Designing a minibinder against an EF-hand domain-containing protein

The site on this target, an EF-hand domain-containing protein from Ecdysozoa, posed a problem of mixed chemistry. Its helices displayed aliphatic, aromatic and methionine side chains among polar and charged ones. A binder had to cover nonpolar surface without stripping water from polar groups and leaving them unpaired.

The target sequence was: MLQIFNIKITIYLCLTVLRRAFSMFDSEKQGRIEKEKVRTILNTMVHNYDDLELDRMLDSEDAEACGKLNFDSFVRVAIHFLEEDDEKLQKELKEAFRLYDKEGNGYIPTSSLREILAALDEQLTPDQLNEMIAEIDTDASGTVDFDEFMAMMTGD

The starting minibinder, 82 residues long, was: MPFFVHIMQLMETIQKLIEKGFSKSEIVRILQELAEKGIEEYIKELKKRRGDDDDDDDEEEKLVKMMFEDGLKTLLKFFLNQ

Predicted complex (target, then binder):
């Protein structure tokens, strides 16, 4: 259906835009960017956010206090604030989950999520896909429930 | 208006142009023009929120252009196989 296609594109756009923004400031390809650059990216992507909440999340994601975040930490921060800024995006992601969970069980097999991500971005390697799935499926159940899916896409 | 709302509007537009039977070249041209206008409007909105001009504008403007260009590239890929 058109709605499923739009949702797949929305997920792909979110991930690709975040990766490209990160890469813009990781010019030496060290896999990390400064907290101030994370703020710069959010200033352009998000209309409104709470400065104190951002400071808290940046500090929590920089556990070693090195002043920088890796890509996974950056994505968690960014998706959290994108979700708060755009309830329409959140609704579209929730509807995507309902369509892939046709039996209403409240979860999607990780193999289905893997196929969605692989179909959206042919440049993702199997190792990159495995890392993305492992971060979502933290208890290694082989399924992703709605809350885990939303947390990956919105930072909840 | 948030960035992803702009991209979703471009997505709705490309779908309508396809439905109305526009050629691929016409659709690409129309969306490129809309994205360029979207970039200008979005940068203007960012400057308004920040107040006066500042040297940090250069990084934000580059980021905005990159985000819209990537968004457009993605839409053309999925809807027109470009």
């Amino acid at each position: 259906m058109l709605q499923i296609f739009n949702i797949k594109i929305t997920i792909y756009l979110c991930l690709t835009v975040l990766r490209r923004a990160f890469s813009m400031f990781d010019s030496e390809k060290q896999g990390r960017i400064e907290k101030e650059k994370v703020r710069t990216i959010l200033n352009t992507m998000v209309h409104n956010y709470d400065d104190l909440e951002l400071d808290r999340m940046l500090d929590s994601e920089d556990a070693e206090a090195c002043g920088k975040l890796n890509f996974d930490s950056f994505v968690r921060v960014a998706i959290h604030f994108l979700e708060e800024d755009d309830e329409k995006l959140q609704k579209e992601l929730k509807e995507a989950f309902r369509l892939y969970d046709k039996e209403g069980n409240g979860y999607i097999p990780t193999s289905s999520l893997r196929e969605i991500l692989a179909a959206l971005d042919e440049q993702l390697t199997p190792d990159q896909l495995n890392e993305m799935i492992a971060e979502i499926d933290t208890d290694a159940s082989g399924t992703v429930d709605f809350d885990e899916f939303m947390a990956m896409m919105t930072g909840d | 208006m948030p960035f992803f709302v702009h991209i979703m509007q471009l997505m709705e537009t490309i779908q309508k142009l396809i439905e109305k039977g526009f050629s691929k070249s016409e659709i690409v041209r129309i969306l490129q023009e809309l994205a360029e206008k979207g970039i200008e409007e979005y940068i203007k909105e960012l400057k308004k929120r920040r107040g006066d001009d500042d040297d940090d504008d250069d990084e934000e403007e580059k980021l905005v252009k990159m985000m819209f260009e990537d968004g457009l590239k993605t839409l053309l890929k999925f809807f027109l196989n470009q």

Every structure and binding outcome here came from computation, and nothing was measured. Each variant was made from, and compared with, the best design so far, called the parent. Substitutions and helix numbers always refer to the binder.

Variant 1. E12T/F79W changed Glu12 in helix 1, which had no stable partner, and Phe79 in helix 3, which rested against target Phe5 and Ile9. With this pair, the predicted association seemed to deteriorate, and the parent was kept. Thr12 only grazed target Glu135, Trp79 made no lasting contact, and binder Gln15 lost its hydrogen bond to target Asn6, although new contacts formed elsewhere. The larger indole may have fitted poorly where the phenyl ring had sat, but neither substitution was tested alone.

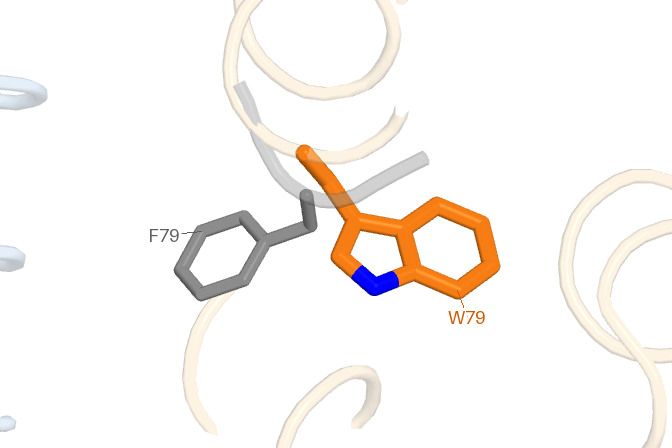
F79W is shown with the parent overlaid on the new pose, the old side chain gray and the new one orange; target residues, blue in close-ups, are too distant to appear here. Here and below, any dashes link polar atoms that lie close in one sampled model; the description keeps to bonds found in a majority of the models.

Variant 2. L46F/L63A altered Leu46 in helix 2, which touched target Thr44, and Leu63 in helix 3, which nestled among target Ala21, Met24, Ile41 and Thr44. The binder was expected to bind far less tightly, and the pair was dropped. No reliable bound arrangement emerged. Alanine could have left a hollow in the nonpolar patch, or phenylalanine could have crowded Thr44.

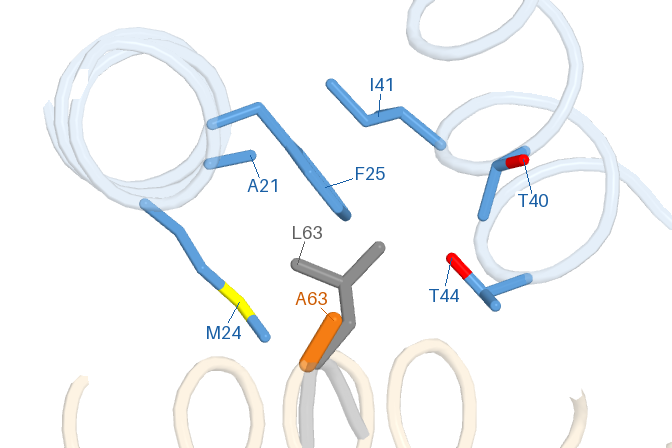
L63A is laid onto the parent's pose among target Ala21, Met24, Phe25, Thr40, Ile41 and Thr44.

Variant 3. V5M lengthened a helix 1 side chain that just brushed target Asp86. Predicted binding stayed put, and so did the parent. Met5 made the same glancing contact, while binder Phe3 gained a backbone-to-backbone hydrogen bond with target Met45. A longer nonpolar chain probably had little to offer a carboxylate.

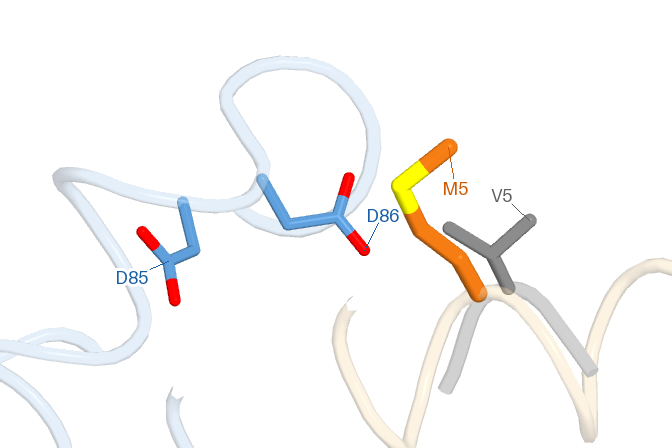
V5M is shown beside target Asp85 and Asp86.

Variant 4. L46W/R49K changed two helix 2 residues: Leu46, which lay against target Thr44, and Arg49, which hydrogen-bonded to the backbone of target Asn43 and to both the backbone and side chain of His47. In the model, the binder appeared to bind far less tightly, and neither substitution was kept. It could not be placed on the target with confidence. Tryptophan may have been too bulky, or lysine unable to reproduce the hydrogen bonds of arginine's broad guanidinium group.

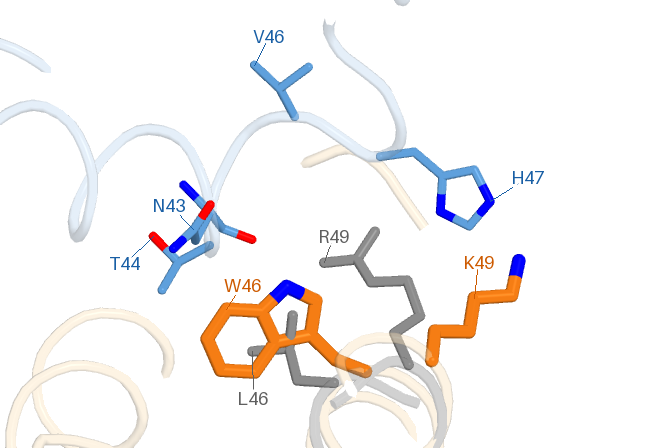
L46W/R49K is laid onto the parent's pose beside target Asn43, Thr44, Val46 and His47.

Variant 5. K48R exchanged one positive residue for another at a helix 2 position with no persistent target contact. The modelled association seemed to hold, and the parent remained. Arg48 found no partner either, which probably explained the indifference.

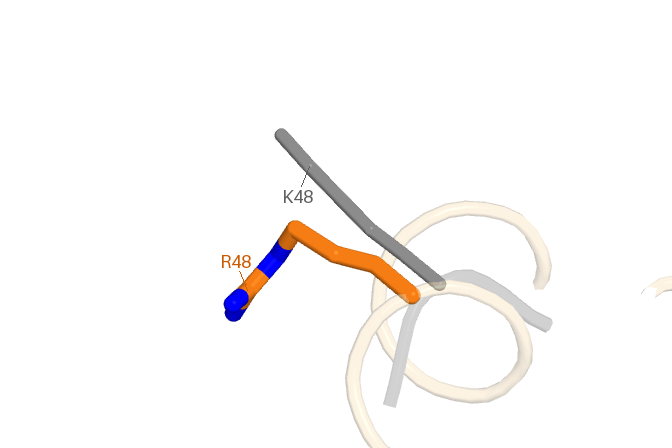
K48R is shown with no target residue near enough to draw.

Variant 6. F4E/Y42W replaced Phe4 in helix 1, which lay on target Leu13, Cys14 and Leu82, and Tyr42 in helix 2, which touched target Thr44 and hydrogen-bonded to its backbone. The binder was expected to bind much less tightly, so the parent stood. There was no trustworthy pose to inspect. Burying a carboxylate among nonpolar groups is costly, and tryptophan lacks tyrosine's hydroxyl, so either substitution could have been responsible.

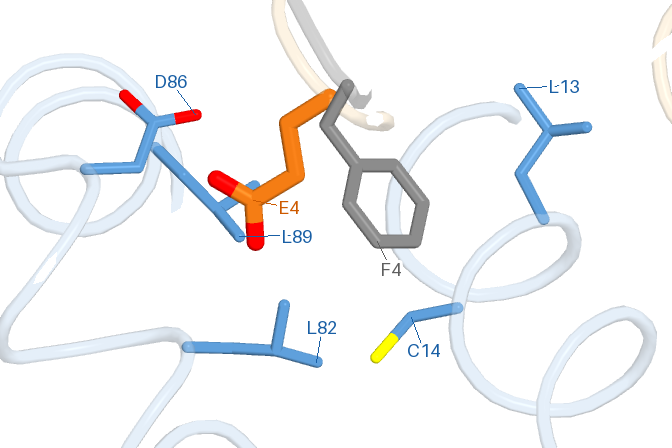
F4E is laid onto the parent's pose near target Leu13, Cys14, Leu82, Asp86 and Leu89.

Variant 7. F4L/V5S changed the same Phe4, along with Val5 at the edge of target Asp86. Computed binding stayed about level, and the pair was not adopted. Leu4 kept the contact with target Cys14 but not those with Leu13 and Leu82, and Ser5 skimmed Asp86. Position 4 thus seemed to tolerate a smaller nonpolar side chain.

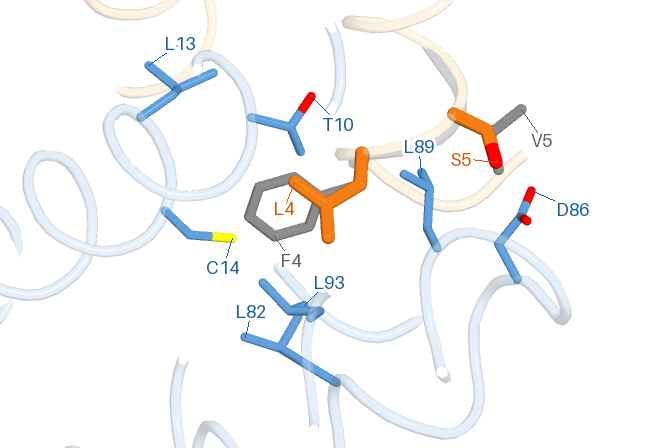
F4L/V5S is shown with target residues including Leu13, Cys14, Leu82, Asp86 and Leu89.

Variant 8. E60V removed the charge from a helix 3 residue that leaned on target Thr44. In the prediction, the binder appeared to bind more tightly, and this variant became the parent. Val60 only lightly touched target Thr40 and Thr44, and binder Phe3 lost contact with target Val17, so the contacts did not explain the gain. One possibility was that valine avoided the cost of partly dehydrating an unpaired carboxylate.

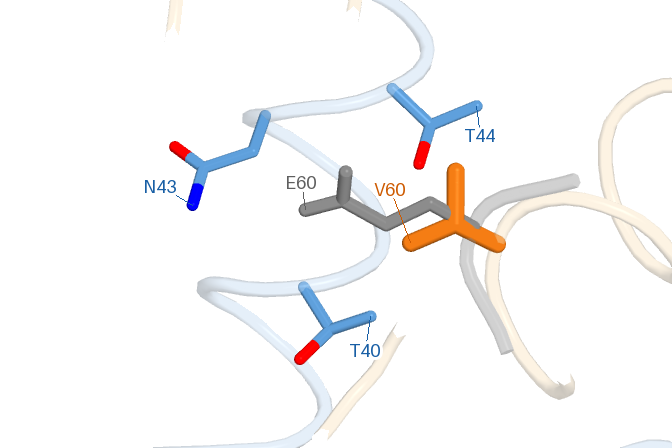
E60V is shown beside target Thr40, Asn43 and Thr44.

Variant 9. E45Y put an aromatic ring in helix 2, where Glu45 had scarcely reached target His47. The predicted association seemed to hold, and the substitution was left behind. Tyr45 lay against His47 and hydrogen-bonded to it, and helix 1 gained some packing, but binder Arg49 lost a hydrogen bond to that same histidine. The variant may simply have traded one interaction for another.

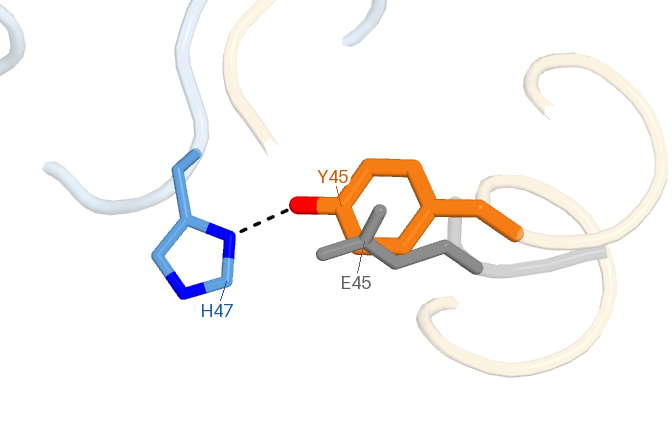
E45Y is shown next to target His47.

Variant 10. D70T replaced the helix 3 aspartate that formed a salt bridge with target Arg20. The binder was expected to bind more tightly, and D70T joined E60V in the parent. Thr70 hydrogen-bonded to Arg20 and fitted against target Thr16, Val17 and Arg20. Threonine carries both a hydroxyl and a methyl group, which probably suited this partly polar, partly greasy spot better than a charge did.

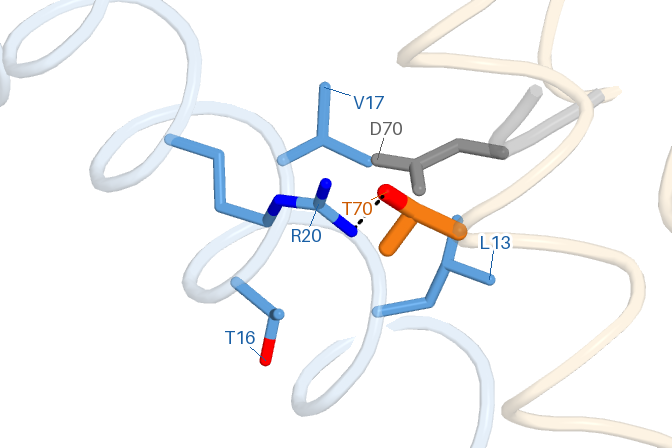
D70T is shown among target Leu13, Thr16, Val17 and Arg20.

Variant 11. R50K changed a helix 2 arginine in marginal contact with target Asn43. Predicted binding stayed where it was, and the parent kept Arg50. Lys50 settled more closely against Asn43, but with the charge unchanged, that extra contact apparently counted for little.

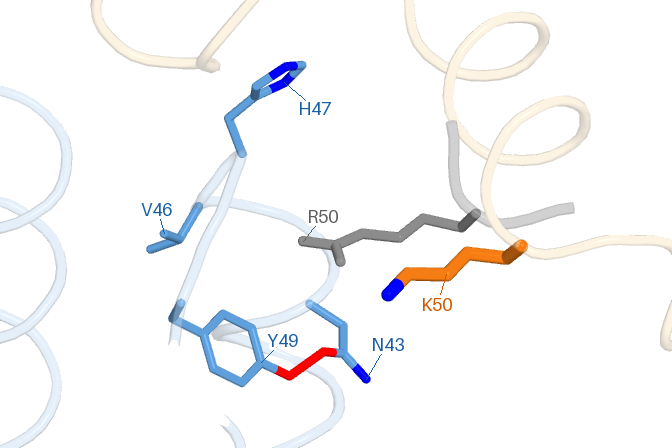
R50K is shown near target Asn43, Val46, His47 and Tyr49.

Variant 12. R49K/F78L altered Arg49, hydrogen-bonded to the backbone and side chain of target His47, and Phe78 in helix 3, which covered target Phe5, Ile9 and Tyr12. The modelled binder appeared to bind far less tightly, and the pair was discarded. Lys49 still touched His47 and bonded to its backbone but lost the side-chain bond, while Leu78 reached only Ile9. Binder Thr70 also lost its hydrogen bond to target Arg20. R49K had now featured in two large losses, which cast suspicion on it without isolating it.

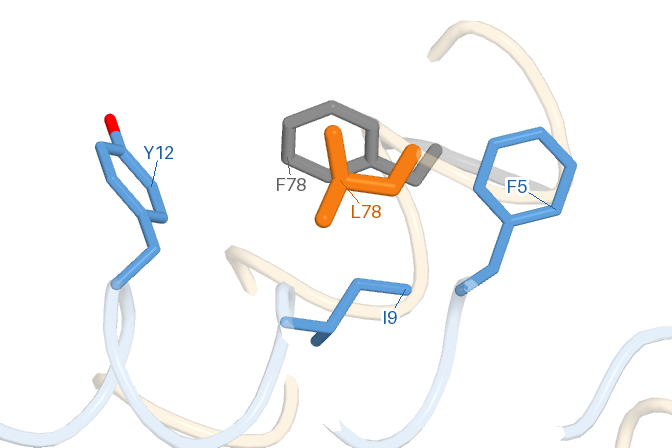
F78L is shown beside target Phe5, Ile9 and Tyr12.

Variant 13. Q15E turned an amide into an acid in helix 1, where Gln15 hydrogen-bonded to target Asn6. The computed association seemed to hold, and the parent was unchanged. Glu15 hardly met Asn6, and binder Met67 lost contact with target Thr44. The hydrogen bond was probably worth little, as is common when water can take a partner's place.

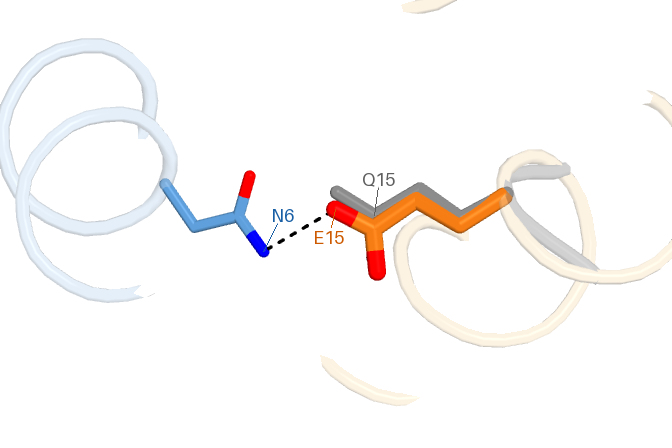
Q15E is shown near target Asn6, with the parent overlaid on the new pose.

Variant 14. M8R/F78Q changed Met8 in helix 1, which grazed target Thr10, and Phe78, which lay across target Phe5, Ile9 and Tyr12. The binder was expected to bind more tightly, and both substitutions entered the parent. Arg8 formed a salt bridge with target Asp86 and rested against target Lys88 despite their like charges. Gln78 retained Phe5 and Ile9 but not Tyr12, and binder Met67 lost target Val17. The salt bridge was a plausible source of the gain, although this variant could not apportion the credit.

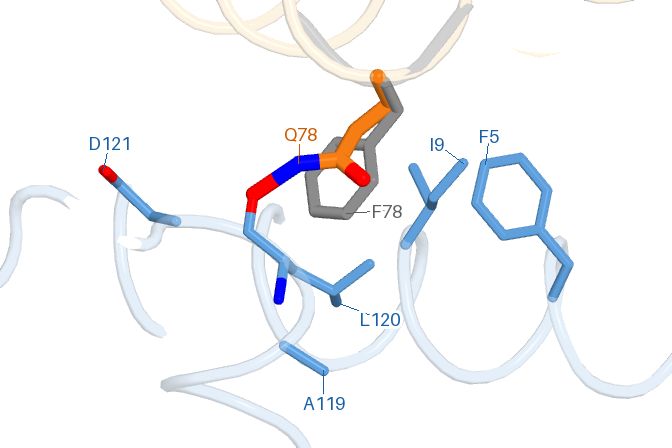
F78Q is shown with target Phe5, Ile9, Ala119, Leu120 and Asp121, with the parent overlaid on the new pose.

Variant 15. F79Y added a hydroxyl to the ring seated on target Phe5 and Ile9. Modelled binding stayed put, and Phe79 was retained. Tyr79 preserved both contacts and hydrogen-bonded to target Asn6, while binder Met67 regained target Val17 and binder Gln78 lost Phe5. The ring's packing seemed to matter more than the added bond.

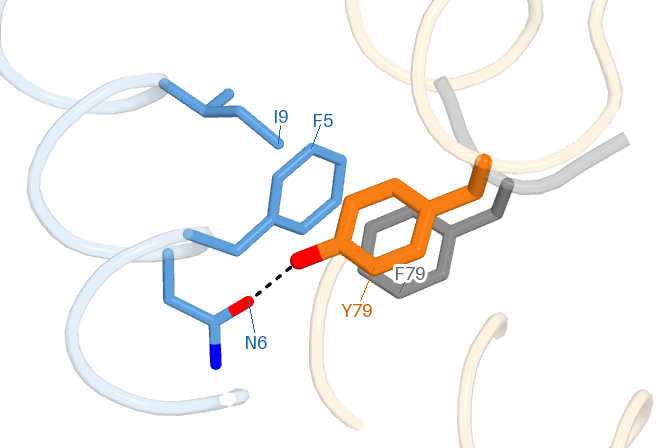
F79Y is shown beside target Phe5, Asn6 and Ile9.

Variant 16. R8L put a nonpolar residue in place of the arginine that paired with target Asp86 and lay along Lys88. In the prediction, the binder appeared to bind less tightly, so Arg8 stayed. Leu8 merely brushed target Thr10. Binder Phe4 lost target Leu13 and Leu89, and binder Met66 lost target Met24, although packing on target Val17 increased. The result suggested that arginine's contacts were useful, perhaps also in positioning helix 1.

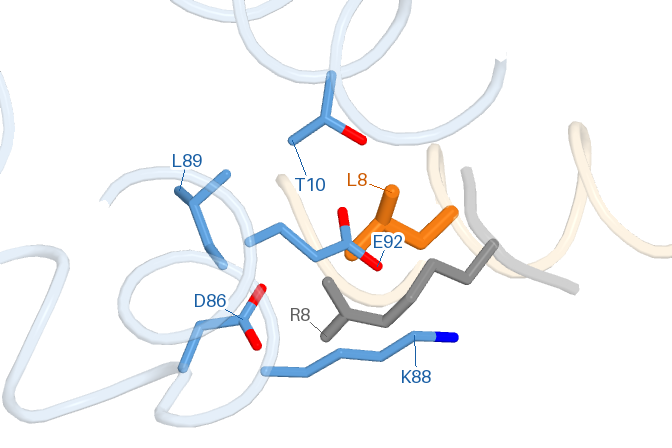
R8L is shown with target Thr10, Asp86, Lys88, Leu89 and Glu92.

Variant 17. R8K kept the positive charge of the residue bridging to target Asp86 but changed its shape. The predicted association seemed to deteriorate, and the parent was retained. Lys8 formed a salt bridge with target Glu92 instead, giving up Asp86 and Lys88. Charge alone therefore seemed insufficient, and arginine's reach and geometry probably mattered.

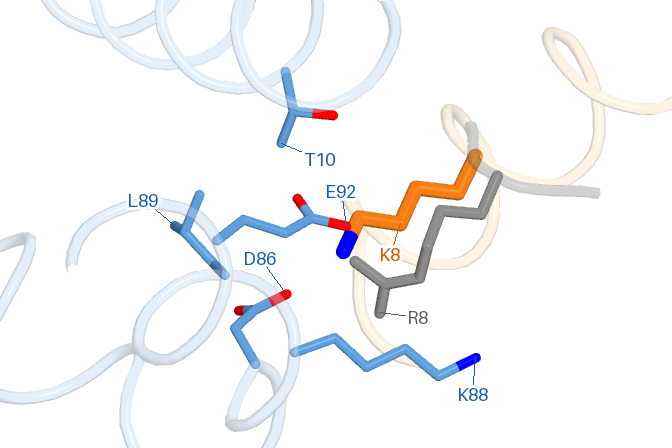
R8K is shown among target Thr10, Asp86, Lys88, Leu89 and Glu92.

Variant 18. T74V swapped a hydroxyl for a methyl group on a helix 3 residue touching target Tyr12. The binder was expected to bind about as tightly, and the substitution was not carried forward. Val74 met both Tyr12 and target Leu13, while binder Gln78 lost target Phe5. These small packing changes may have offset each other.

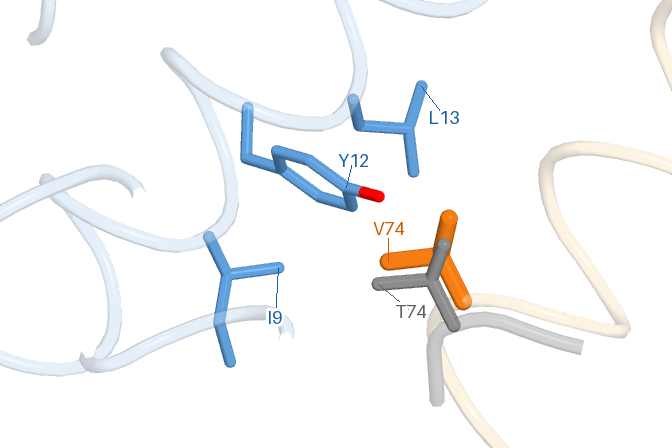
T74V is shown near target Ile9, Tyr12 and Leu13.

Variant 19. F79A removed the ring that lay on target Phe5 and Ile9. Predicted binding went down, and the parent stood. Ala79 had no stable contact, and distant packing on target Met24, Lys88 and Leu89 was also lost, though binder Met67 regained target Val17. A methyl group was probably too short to reach the patch that phenylalanine and tyrosine had both covered.

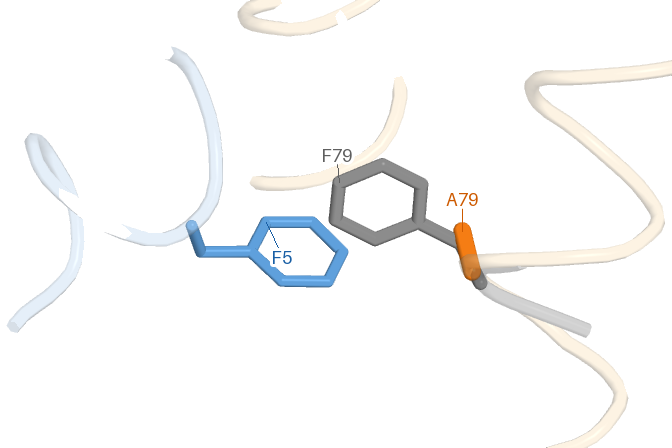
F79A is shown near target Phe5, with the parent overlaid on the new pose.

The best design overall was variant 14, which carried M8R/E60V/D70T/F78Q and was predicted to bind far better than the starting design, with a confidently modelled interface. Its sequence was: MPFFVHIRQLMETIQKLIEKGFSKSEIVRILQELAEKGIEEYIKELKKRRGDDDDDDDEVEKLVKMMFETGLKTLLKQFLNQ

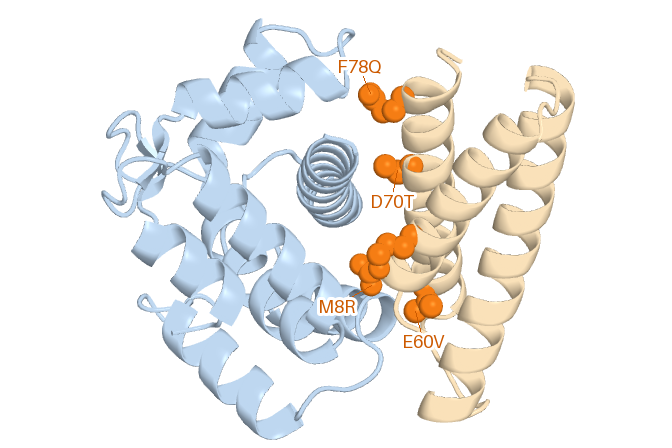
The whole final complex is shown with the target pale blue, the binder pale orange and the side chains of M8R/E60V/D70T/F78Q as orange spheres.

The predictions favored a binder with a nonpolar face on helix 3. Binder Leu63, Met66 and Met67 together covered target Ala21, Met24, Phe25, Ile41, Thr44 and Met45. Farther along, position 79 did best with phenylalanine or tyrosine over target Phe5 and Ile9, whereas position 78 accommodated glutamine alongside M8R. In helix 1, position 4 accepted phenylalanine or leucine against target Cys14.

Around that face, the predictions favored arginine at binder position 8, paired with target Asp86, and uncharged residues over acids at two sites: valine at 60, near target Thr44, and threonine at 70, against target Thr16, Val17 and Arg20. In helix 2, Tyr42, Arg49 and Arg50 hydrogen-bonded to the target backbone from Asn43 to His47, although lysine served about as well at 50.

The predictions argued against leucine or lysine at binder position 8 and alanine at 79. Less certainly, because they were tested only in pairs, they argued against bulky rings at 46, lysine at 49, alanine at 63, glutamate at 4, leucine at 78 and tryptophan at 42 or 79. Extra contacts at 45, 50 and 74 brought no clear predicted benefit, so matching each side chain to its local chemistry seemed to matter more than touching more of the target.